The target is an iron-sulfur cluster biosynthesis family protein from Bacillota, or possibly one domain of it.

Target sequence: MKVTVKDAAVNELKRLLESTGKEYLRFEIGAKTCCDYIFTLIPSEKTDRDAEMEDSGIKFLIYEDIKDTYEEAIVDYVAEGFARGLKIELK

Starting minibinder: EEEVEIEEEEENYYNHTYYIHIYRRGGKLYGTLRAPGLPTLVVVFRRATPSNIRIARRVLRRLARRLLQ

Modelled complex:
Amino acid sequence: MKVTVKDAAVNELKRLLESTGKEYLRFEIGAKTCCDYIFTLIPSEKTDRDAEMEDSGIKFLIYEDIKDTYEEAIVDYVAEGFARGLKIELK
Amino acid sequence: EEEVEIEEEEENYYNHTYYIHIYRRGGKLYGTLRAPGLPTLVVVFRRATPSNIRIARRVLRRLARRLLQ
């Protein structure tokens, strides 16, 4: 899976890693609906089951058995009505 | 686009407080998680169904608890 970090998200991702003291952010499936997969980012340590990815100086992990679920993950920091926040878009 | 609030919730987890806000906008369902020391996190569902509202609440509660210990 390719990871693209938009410029607006870089500092917020660094803050998330810094607040937890971890080196990596792991993409995890938080939920599956009939039509949607919902991914979350979890500050983590690398394990033998992880594939590693990097963009914009930010290191990411994903378990090998789910790494091909999508071709690309775009991490952005956007306003979607009520509030501005970190959002993951999967392609 | 018109924004419709569905749910707002404040929770305590040990010494940490977090806030969940779930709303509908443009046919999509949005959930936000706010907590001191964390950037705001957003999850998006393509449809605002009762099932997706329950799932959004569960996902955001679990995420908060994992991030706040």

Every structure and every verdict on binding here came from calculation, not from experiment.

The first step was L41F, in the binder's fourth strand, where leucine had rested against the target's Leu86. Predicted affinity rose. The phenylalanine reached the target's Leu16, and binder Val59 came up against target Gly30, although binder Phe45 lost touch with target Thr33. A larger nonpolar side chain probably filled this leucine-lined region better. This design became the running best.

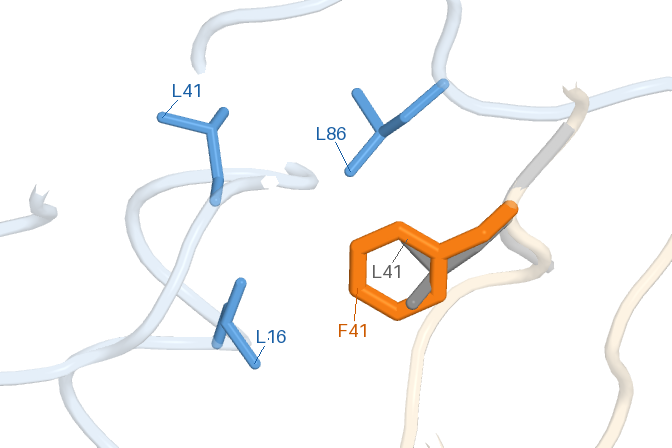
L41F beside target Leu16, Leu41 and Leu86, with the old side chain in gray, the new one in orange and target residues in blue. Dashes in these pictures mark polar contacts in a single prediction; some don't hold up in repeat predictions, and the text doesn't count them.

Step two tried L67Q in the binder's helix, replacing a leucine that lay against the target's Pro43. The predicted effect was strongly negative, and the change was dropped. The calculation could no longer place the binder reliably, so no new contacts can be described. A proline ring offers a nonpolar surface, which a polar amide would plausibly cover poorly.

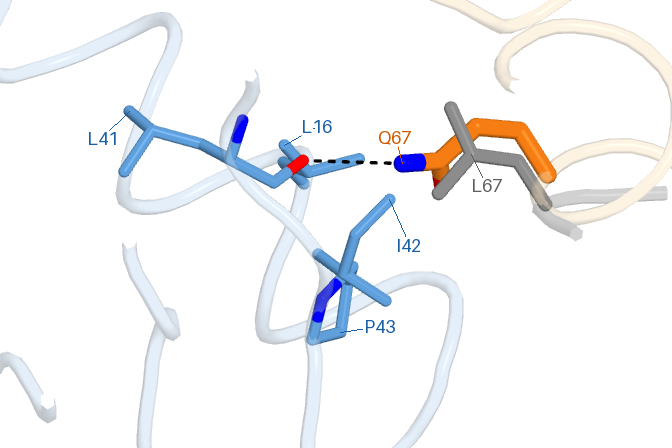
L67Q with target Leu16, Leu41, Ile42 and Pro43.

Next came N52Q, also in the helix, at an asparagine that only grazed the target's Thr33 and Asp36. It ranked worse than the running best. Glutamine made no consistent contact with the target, and binder Arg46 lost its hydrogen bond to the backbone of target Cys35, while binder Phe45 slipped off Asp36. The longer side chain may have disturbed how the binder met this target loop.

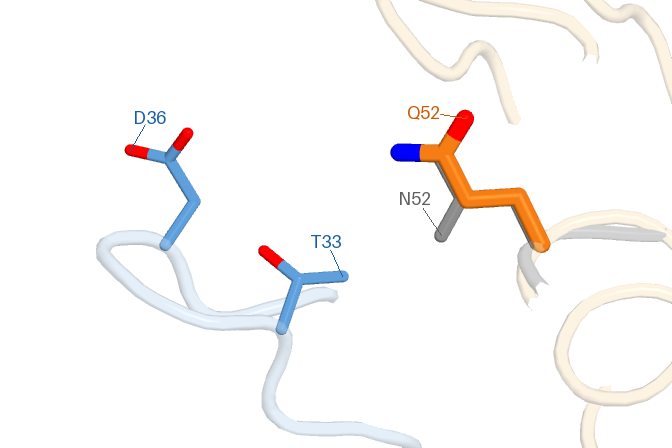
N52Q near target Thr33 and Asp36.

In step four, L63Y replaced a helix leucine that touched the target's Thr40. The change was predicted to be neutral and was not kept. Tyrosine spread across target Thr40, Leu41 and Ile42 and hydrogen-bonded to the backbone of that Leu41, while binder Phe41 traded target Leu16 for Thr40 and Ile88. There was apparently room for a ring, but the broader contact brought no net gain.

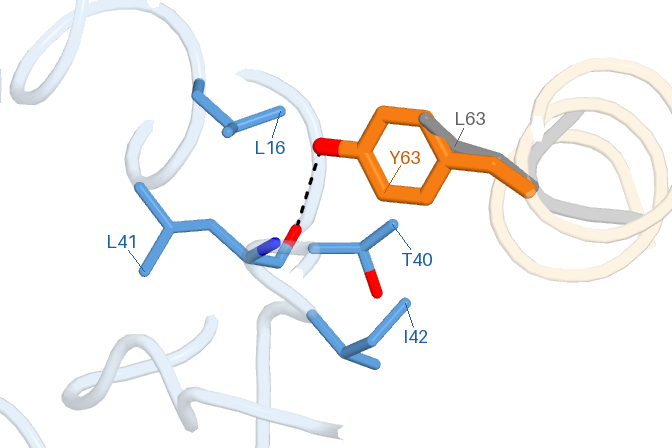
L63Y with target Leu16, Thr40, Leu41 and Ile42.

E3P altered a loop near the binder's N-terminus, where glutamate touched the target's Gly81 and Phe82 and hydrogen-bonded to the Phe82 backbone. Predicted affinity held about level, so the running best stood. Proline touched the same residues without the hydrogen bond, and binder Tyr30 lost its own bond to target Glu80. Covering this loop seemed to matter more than those polar links.

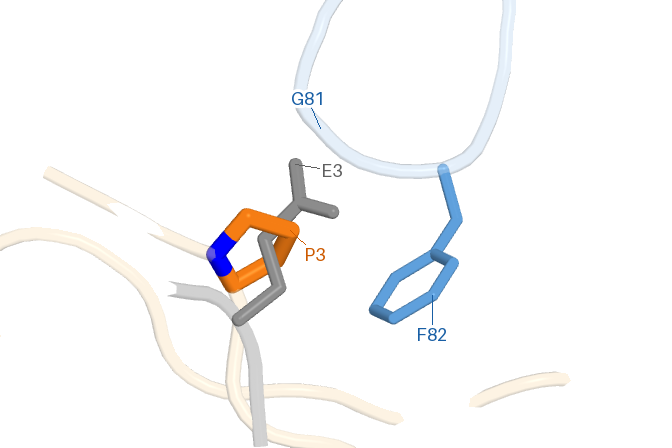
E3P beside target Gly81 and Phe82.

Step six was T40G, in the loop leading into the binder's fourth strand. The threonine had leaned on the target's Arg84 and Gly85 and made a main-chain hydrogen bond with its Leu86. The calculation favored the change, and it was carried forward. Glycine gave up the side-chain contacts but kept the bond, and neighboring Phe41 shifted from target Leu16 to target Thr40 and Ile88. Less bulk or more backbone freedom may have let the strand settle. The shift of the ring alone is an unlikely explanation, since L63Y had produced it too.

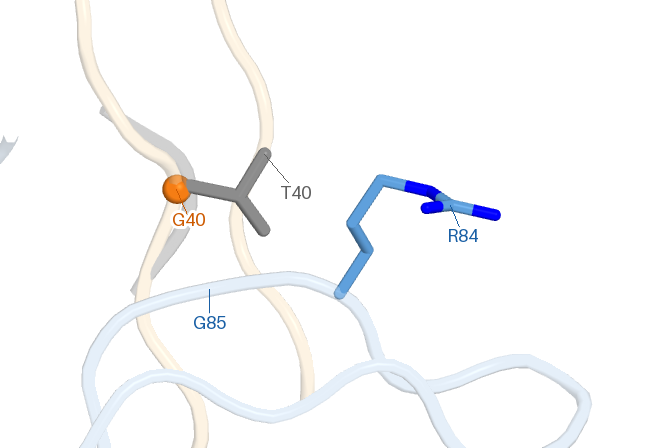
T40G next to target Arg84 and Gly85.

T32V followed, in the binder's third strand, where threonine met the target's Ala83. The predicted effect was positive, giving a new running best. Valine stayed on Ala83, and binder Arg25 and Tyr30 gained contact with target Phe82, although binder Glu3 and Tyr23 lost hydrogen bonds to that loop's backbone. Exchanging a hydroxyl for a methyl keeps the branched shape that strands like, and probably gave the alanine a better nonpolar partner.

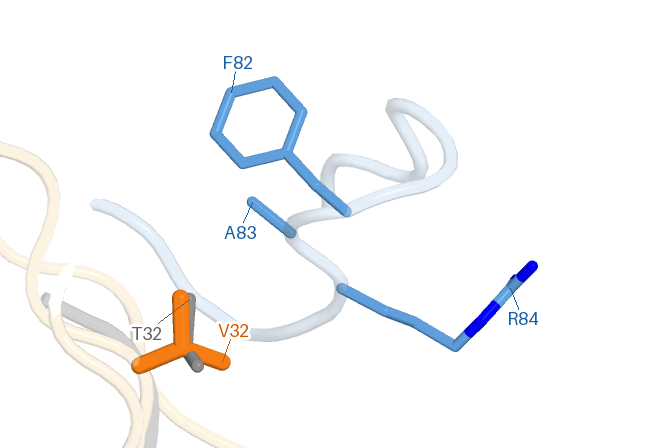
T32V with target Phe82, Ala83 and Arg84.

Step eight, V43L, lengthened a fourth-strand side chain that sat against the target's Ile38. It ranked about the same and was set aside. Leucine met the same isoleucine, and binder Arg46 gained a salt bridge with target Asp36 as binder Phe45 moved from Asp36 to Thr33. Either aliphatic residue seemed adequate here.

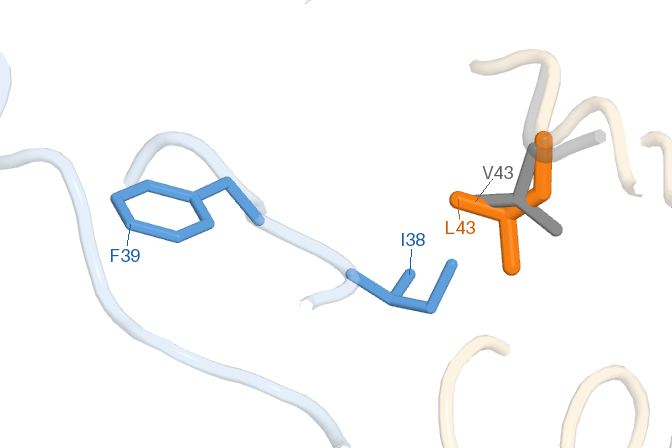
V43L by target Ile38 and Phe39.

One position earlier, V42Y replaced a valine that contacted the target's Val78, Ala83 and Gly85 and paired through its backbone with target Leu86. Predicted affinity fell. Tyrosine kept those interactions, reached target Glu80, Arg84 and Lys87, and hydrogen-bonded to the backbones of Glu80 and Ala83. However, binder Glu3, Arg25 and Tyr30 all lost target Phe82. The big ring likely rearranged that loop at a cost its own contacts could not repay, so valine stayed.

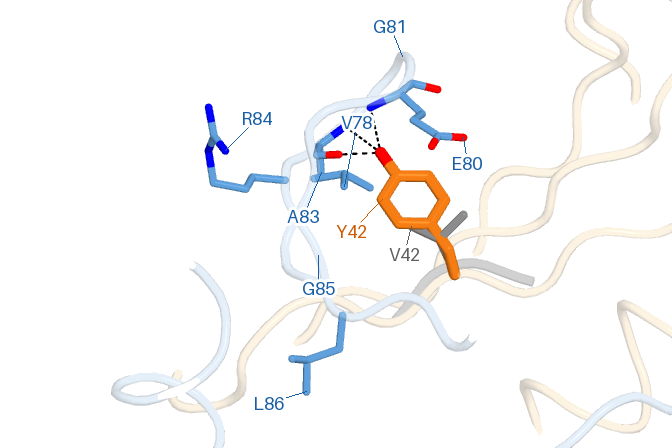
V42Y among target Val78, Glu80, Gly81, Ala83, Arg84, Gly85 and Leu86.

Step ten was Y30D, at a third-strand tyrosine lying against the target's Phe82. It was strongly disfavored by the calculation and discarded. Aspartate found no stable partner on the target, binder Glu3 and Arg25 also came away from Phe82, and binder Arg34 ended up near the like-charged target Arg84. A short, charged side chain presumably could not replace an aromatic face in the cluster around Phe82.

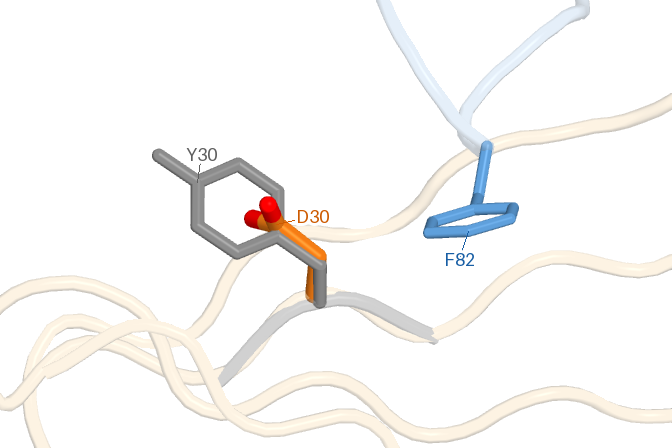
Y30D beside target Phe82.

E3P+Y23W then changed the binder's N-terminal loop and second strand together, and both old residues had touched the target's Phe82. The pair was predicted to be beneficial and entered the running best. Proline and tryptophan both contacted Phe82, and the tryptophan also hydrogen-bonded to its backbone. An indole offers a broad face and a hydrogen-bond donor, a plausible match for this site. E3P had been neutral on an earlier design, which hints at Trp23, but Y23W was never tried alone.

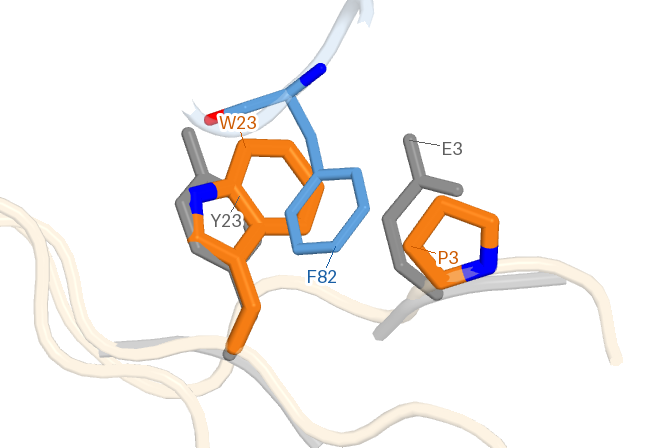
E3P+Y23W around target Phe82.

In step twelve, P3R replaced that proline and its contact with target Phe82. The design ranked worse, so proline remained. Arginine held no lasting target contact, binder Trp23 lost its hydrogen bond, and binder Arg25 lost both Phe82 and a salt bridge to target Glu80. A flexible positive side chain may have unsettled a cluster that already contained an arginine.

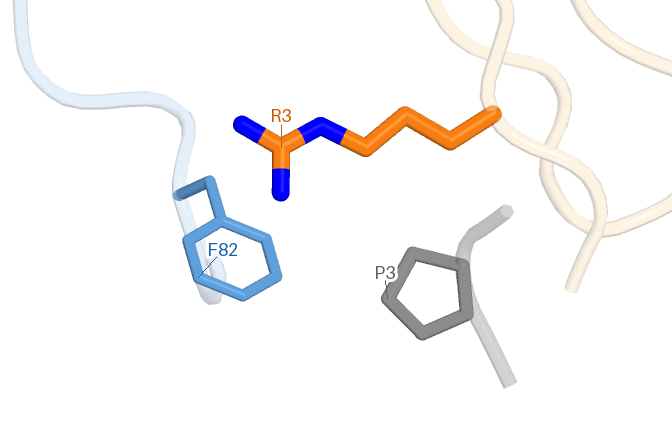
P3R near target Phe82, with the old binder laid onto the new pose.

Step thirteen combined V44T+L63Y. The fourth-strand valine had rested on the target's Lys87, and the helix leucine on its Thr40. Predicted affinity fell sharply, and neither change was kept. Threonine only brushed target Ile38 and Lys87, while tyrosine made the same contacts as in step four. Elsewhere, binder Pro3 left target Phe82 and binder Arg25 lost its salt bridge. L63Y had been neutral on an earlier design, and this step could not assign the loss to either change.

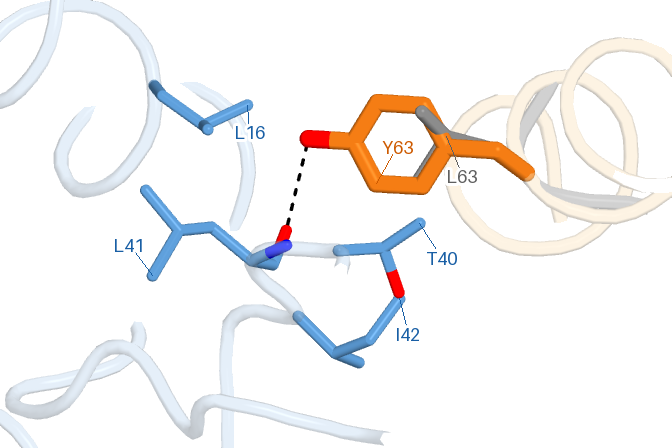
L63Y with target Leu16, Thr40, Leu41 and Ile42.

N52E returned to the helix asparagine at the fringe of target Thr33 and Asp36. It was predicted to be strongly deleterious and was rejected. Glutamate placed a negative charge close to Asp36, and binder Trp23 lost its hydrogen bond to target Phe82. Since the similarly sized glutamine had done less harm, extra length probably cost something and charge repulsion added to it.

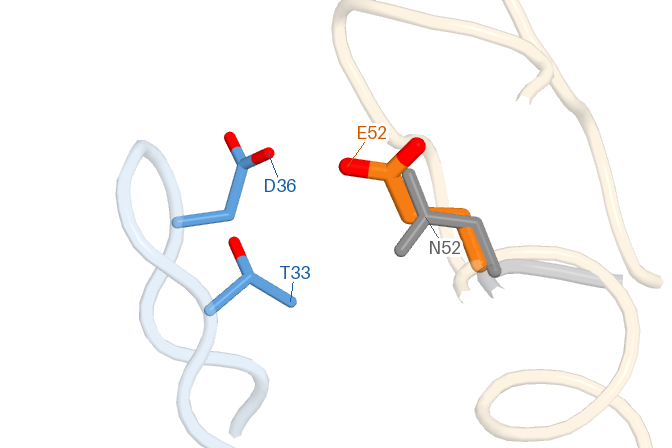
N52E near target Thr33 and Asp36.

Step fifteen made V44T alone, again replacing the valine against target Lys87. The predicted effect was negligible, and the running best stood. Threonine made only glancing contact with target Asp36, Ile38 and Lys87. The large loss in step thirteen therefore seemed to come from the combination, or from Tyr63 in the newer background, and the contacts did not settle which.

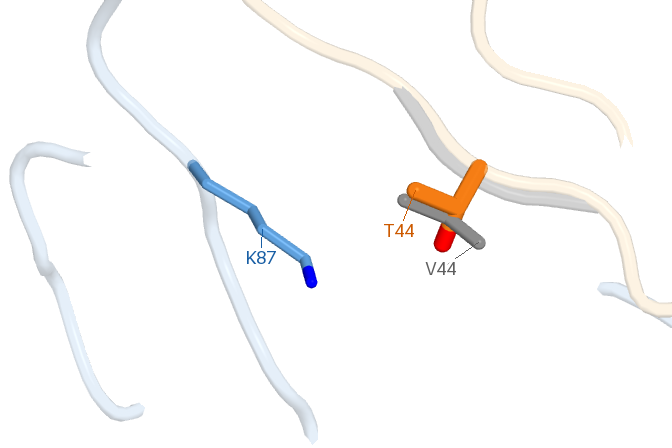
V44T beside target Lys87.

P3W+L67I came next, exchanging the binder proline on target Phe82 and the binder leucine on target Pro43. The calculation neither favored nor disfavored the pair, and it was not adopted. Tryptophan stretched along target Glu80 through Ala83, but binder Arg25 and Tyr30 lost Phe82 and binder Trp23 lost its hydrogen bond, so gains and losses may have canceled. Isoleucine kept the Pro43 contact, consistent with a need for a nonpolar residue there, though neither change was isolated.

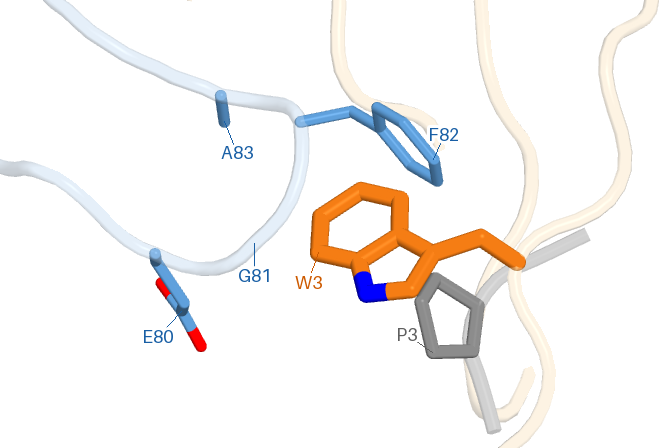
P3W along target Glu80, Gly81, Phe82 and Ala83.

Step seventeen, G40T, put threonine back at the binder glycine whose contact was a main-chain hydrogen bond with target Leu86. The predicted effect was negative, so glycine was retained. Threonine again touched target Arg84 and Gly85, but binder Phe41 lost target Thr40 and Ile88, and binder Val42 lost target Val78. This mirrored step six and supported the idea that threonine here hindered the seating of the adjoining strand.

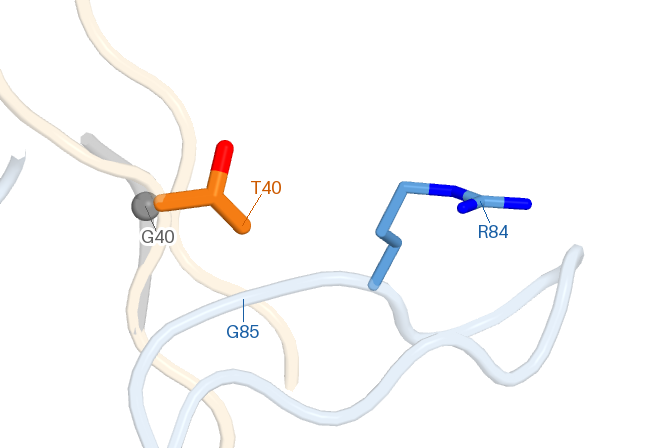
G40T next to target Arg84 and Gly85.

In step eighteen, V44Q replaced the binder valine lying against target Lys87. It ranked level with the running best and was not taken up. Glutamine kept the contact and added a hydrogen bond to the lysine. Such a bond to a flexible, probably exposed side chain competes with water, which may be why it gained nothing.

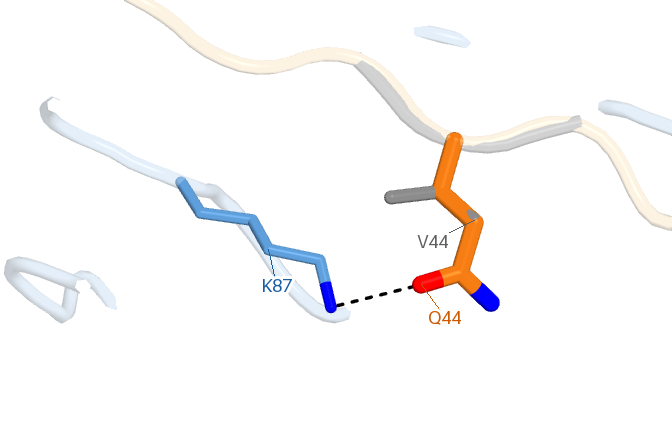
V44Q beside target Lys87.

The best design overall was the one from step eleven, carrying E3P+Y23W+T32V+T40G+L41F. It ranked far better than the start, and its interface was predicted with confidence.

Final sequence: EEPVEIEEEEENYYNHTYYIHIWRRGGKLYGVLRAPGLPGFVVVFRRATPSNIRIARRVLRRLARRLLQ

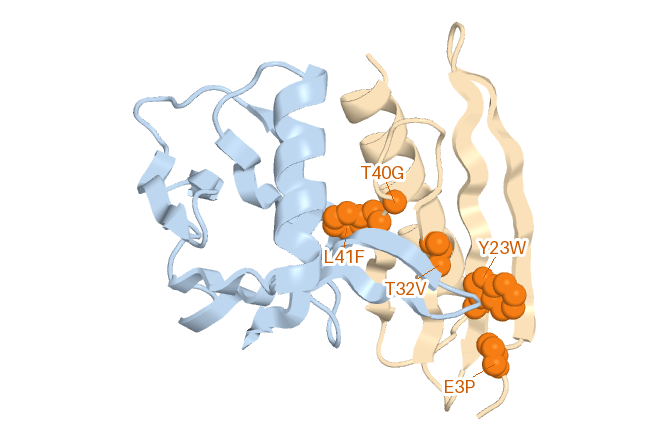
The whole final complex, with the target in pale blue, the binder in pale orange and the side chains that differ from the start as orange spheres.

For this target, the predictions favored a binder strand paired with the backbone of target Leu86, with glycine at binder position 40, a large hydrophobic residue such as Phe41, and a compact Val42. They favored surrounding target Phe82 with binder Pro3, Trp23, Arg25 and Tyr30, with nonpolar Val32 against target Ala83. The binder's helix appeared to need an aliphatic residue at 67 over target Pro43 and did best with the short, neutral Asn52 near Asp36. Binder Arg25 and Arg66 formed modelled salt bridges with target Glu80 and Glu28, and binder Arg46 lay against target Cys35 and Asp36, though these arginines were never varied. Binder positions 43, 44 and 63 tolerated the single changes tried, but V44T+L63Y was strongly disfavored. The calculations also argued against aspartate at 30, glutamine at 67, glutamine or especially glutamate at 52, arginine at 3, threonine at 40 and tyrosine at 42, where added contacts came at the expense of the hold on Phe82.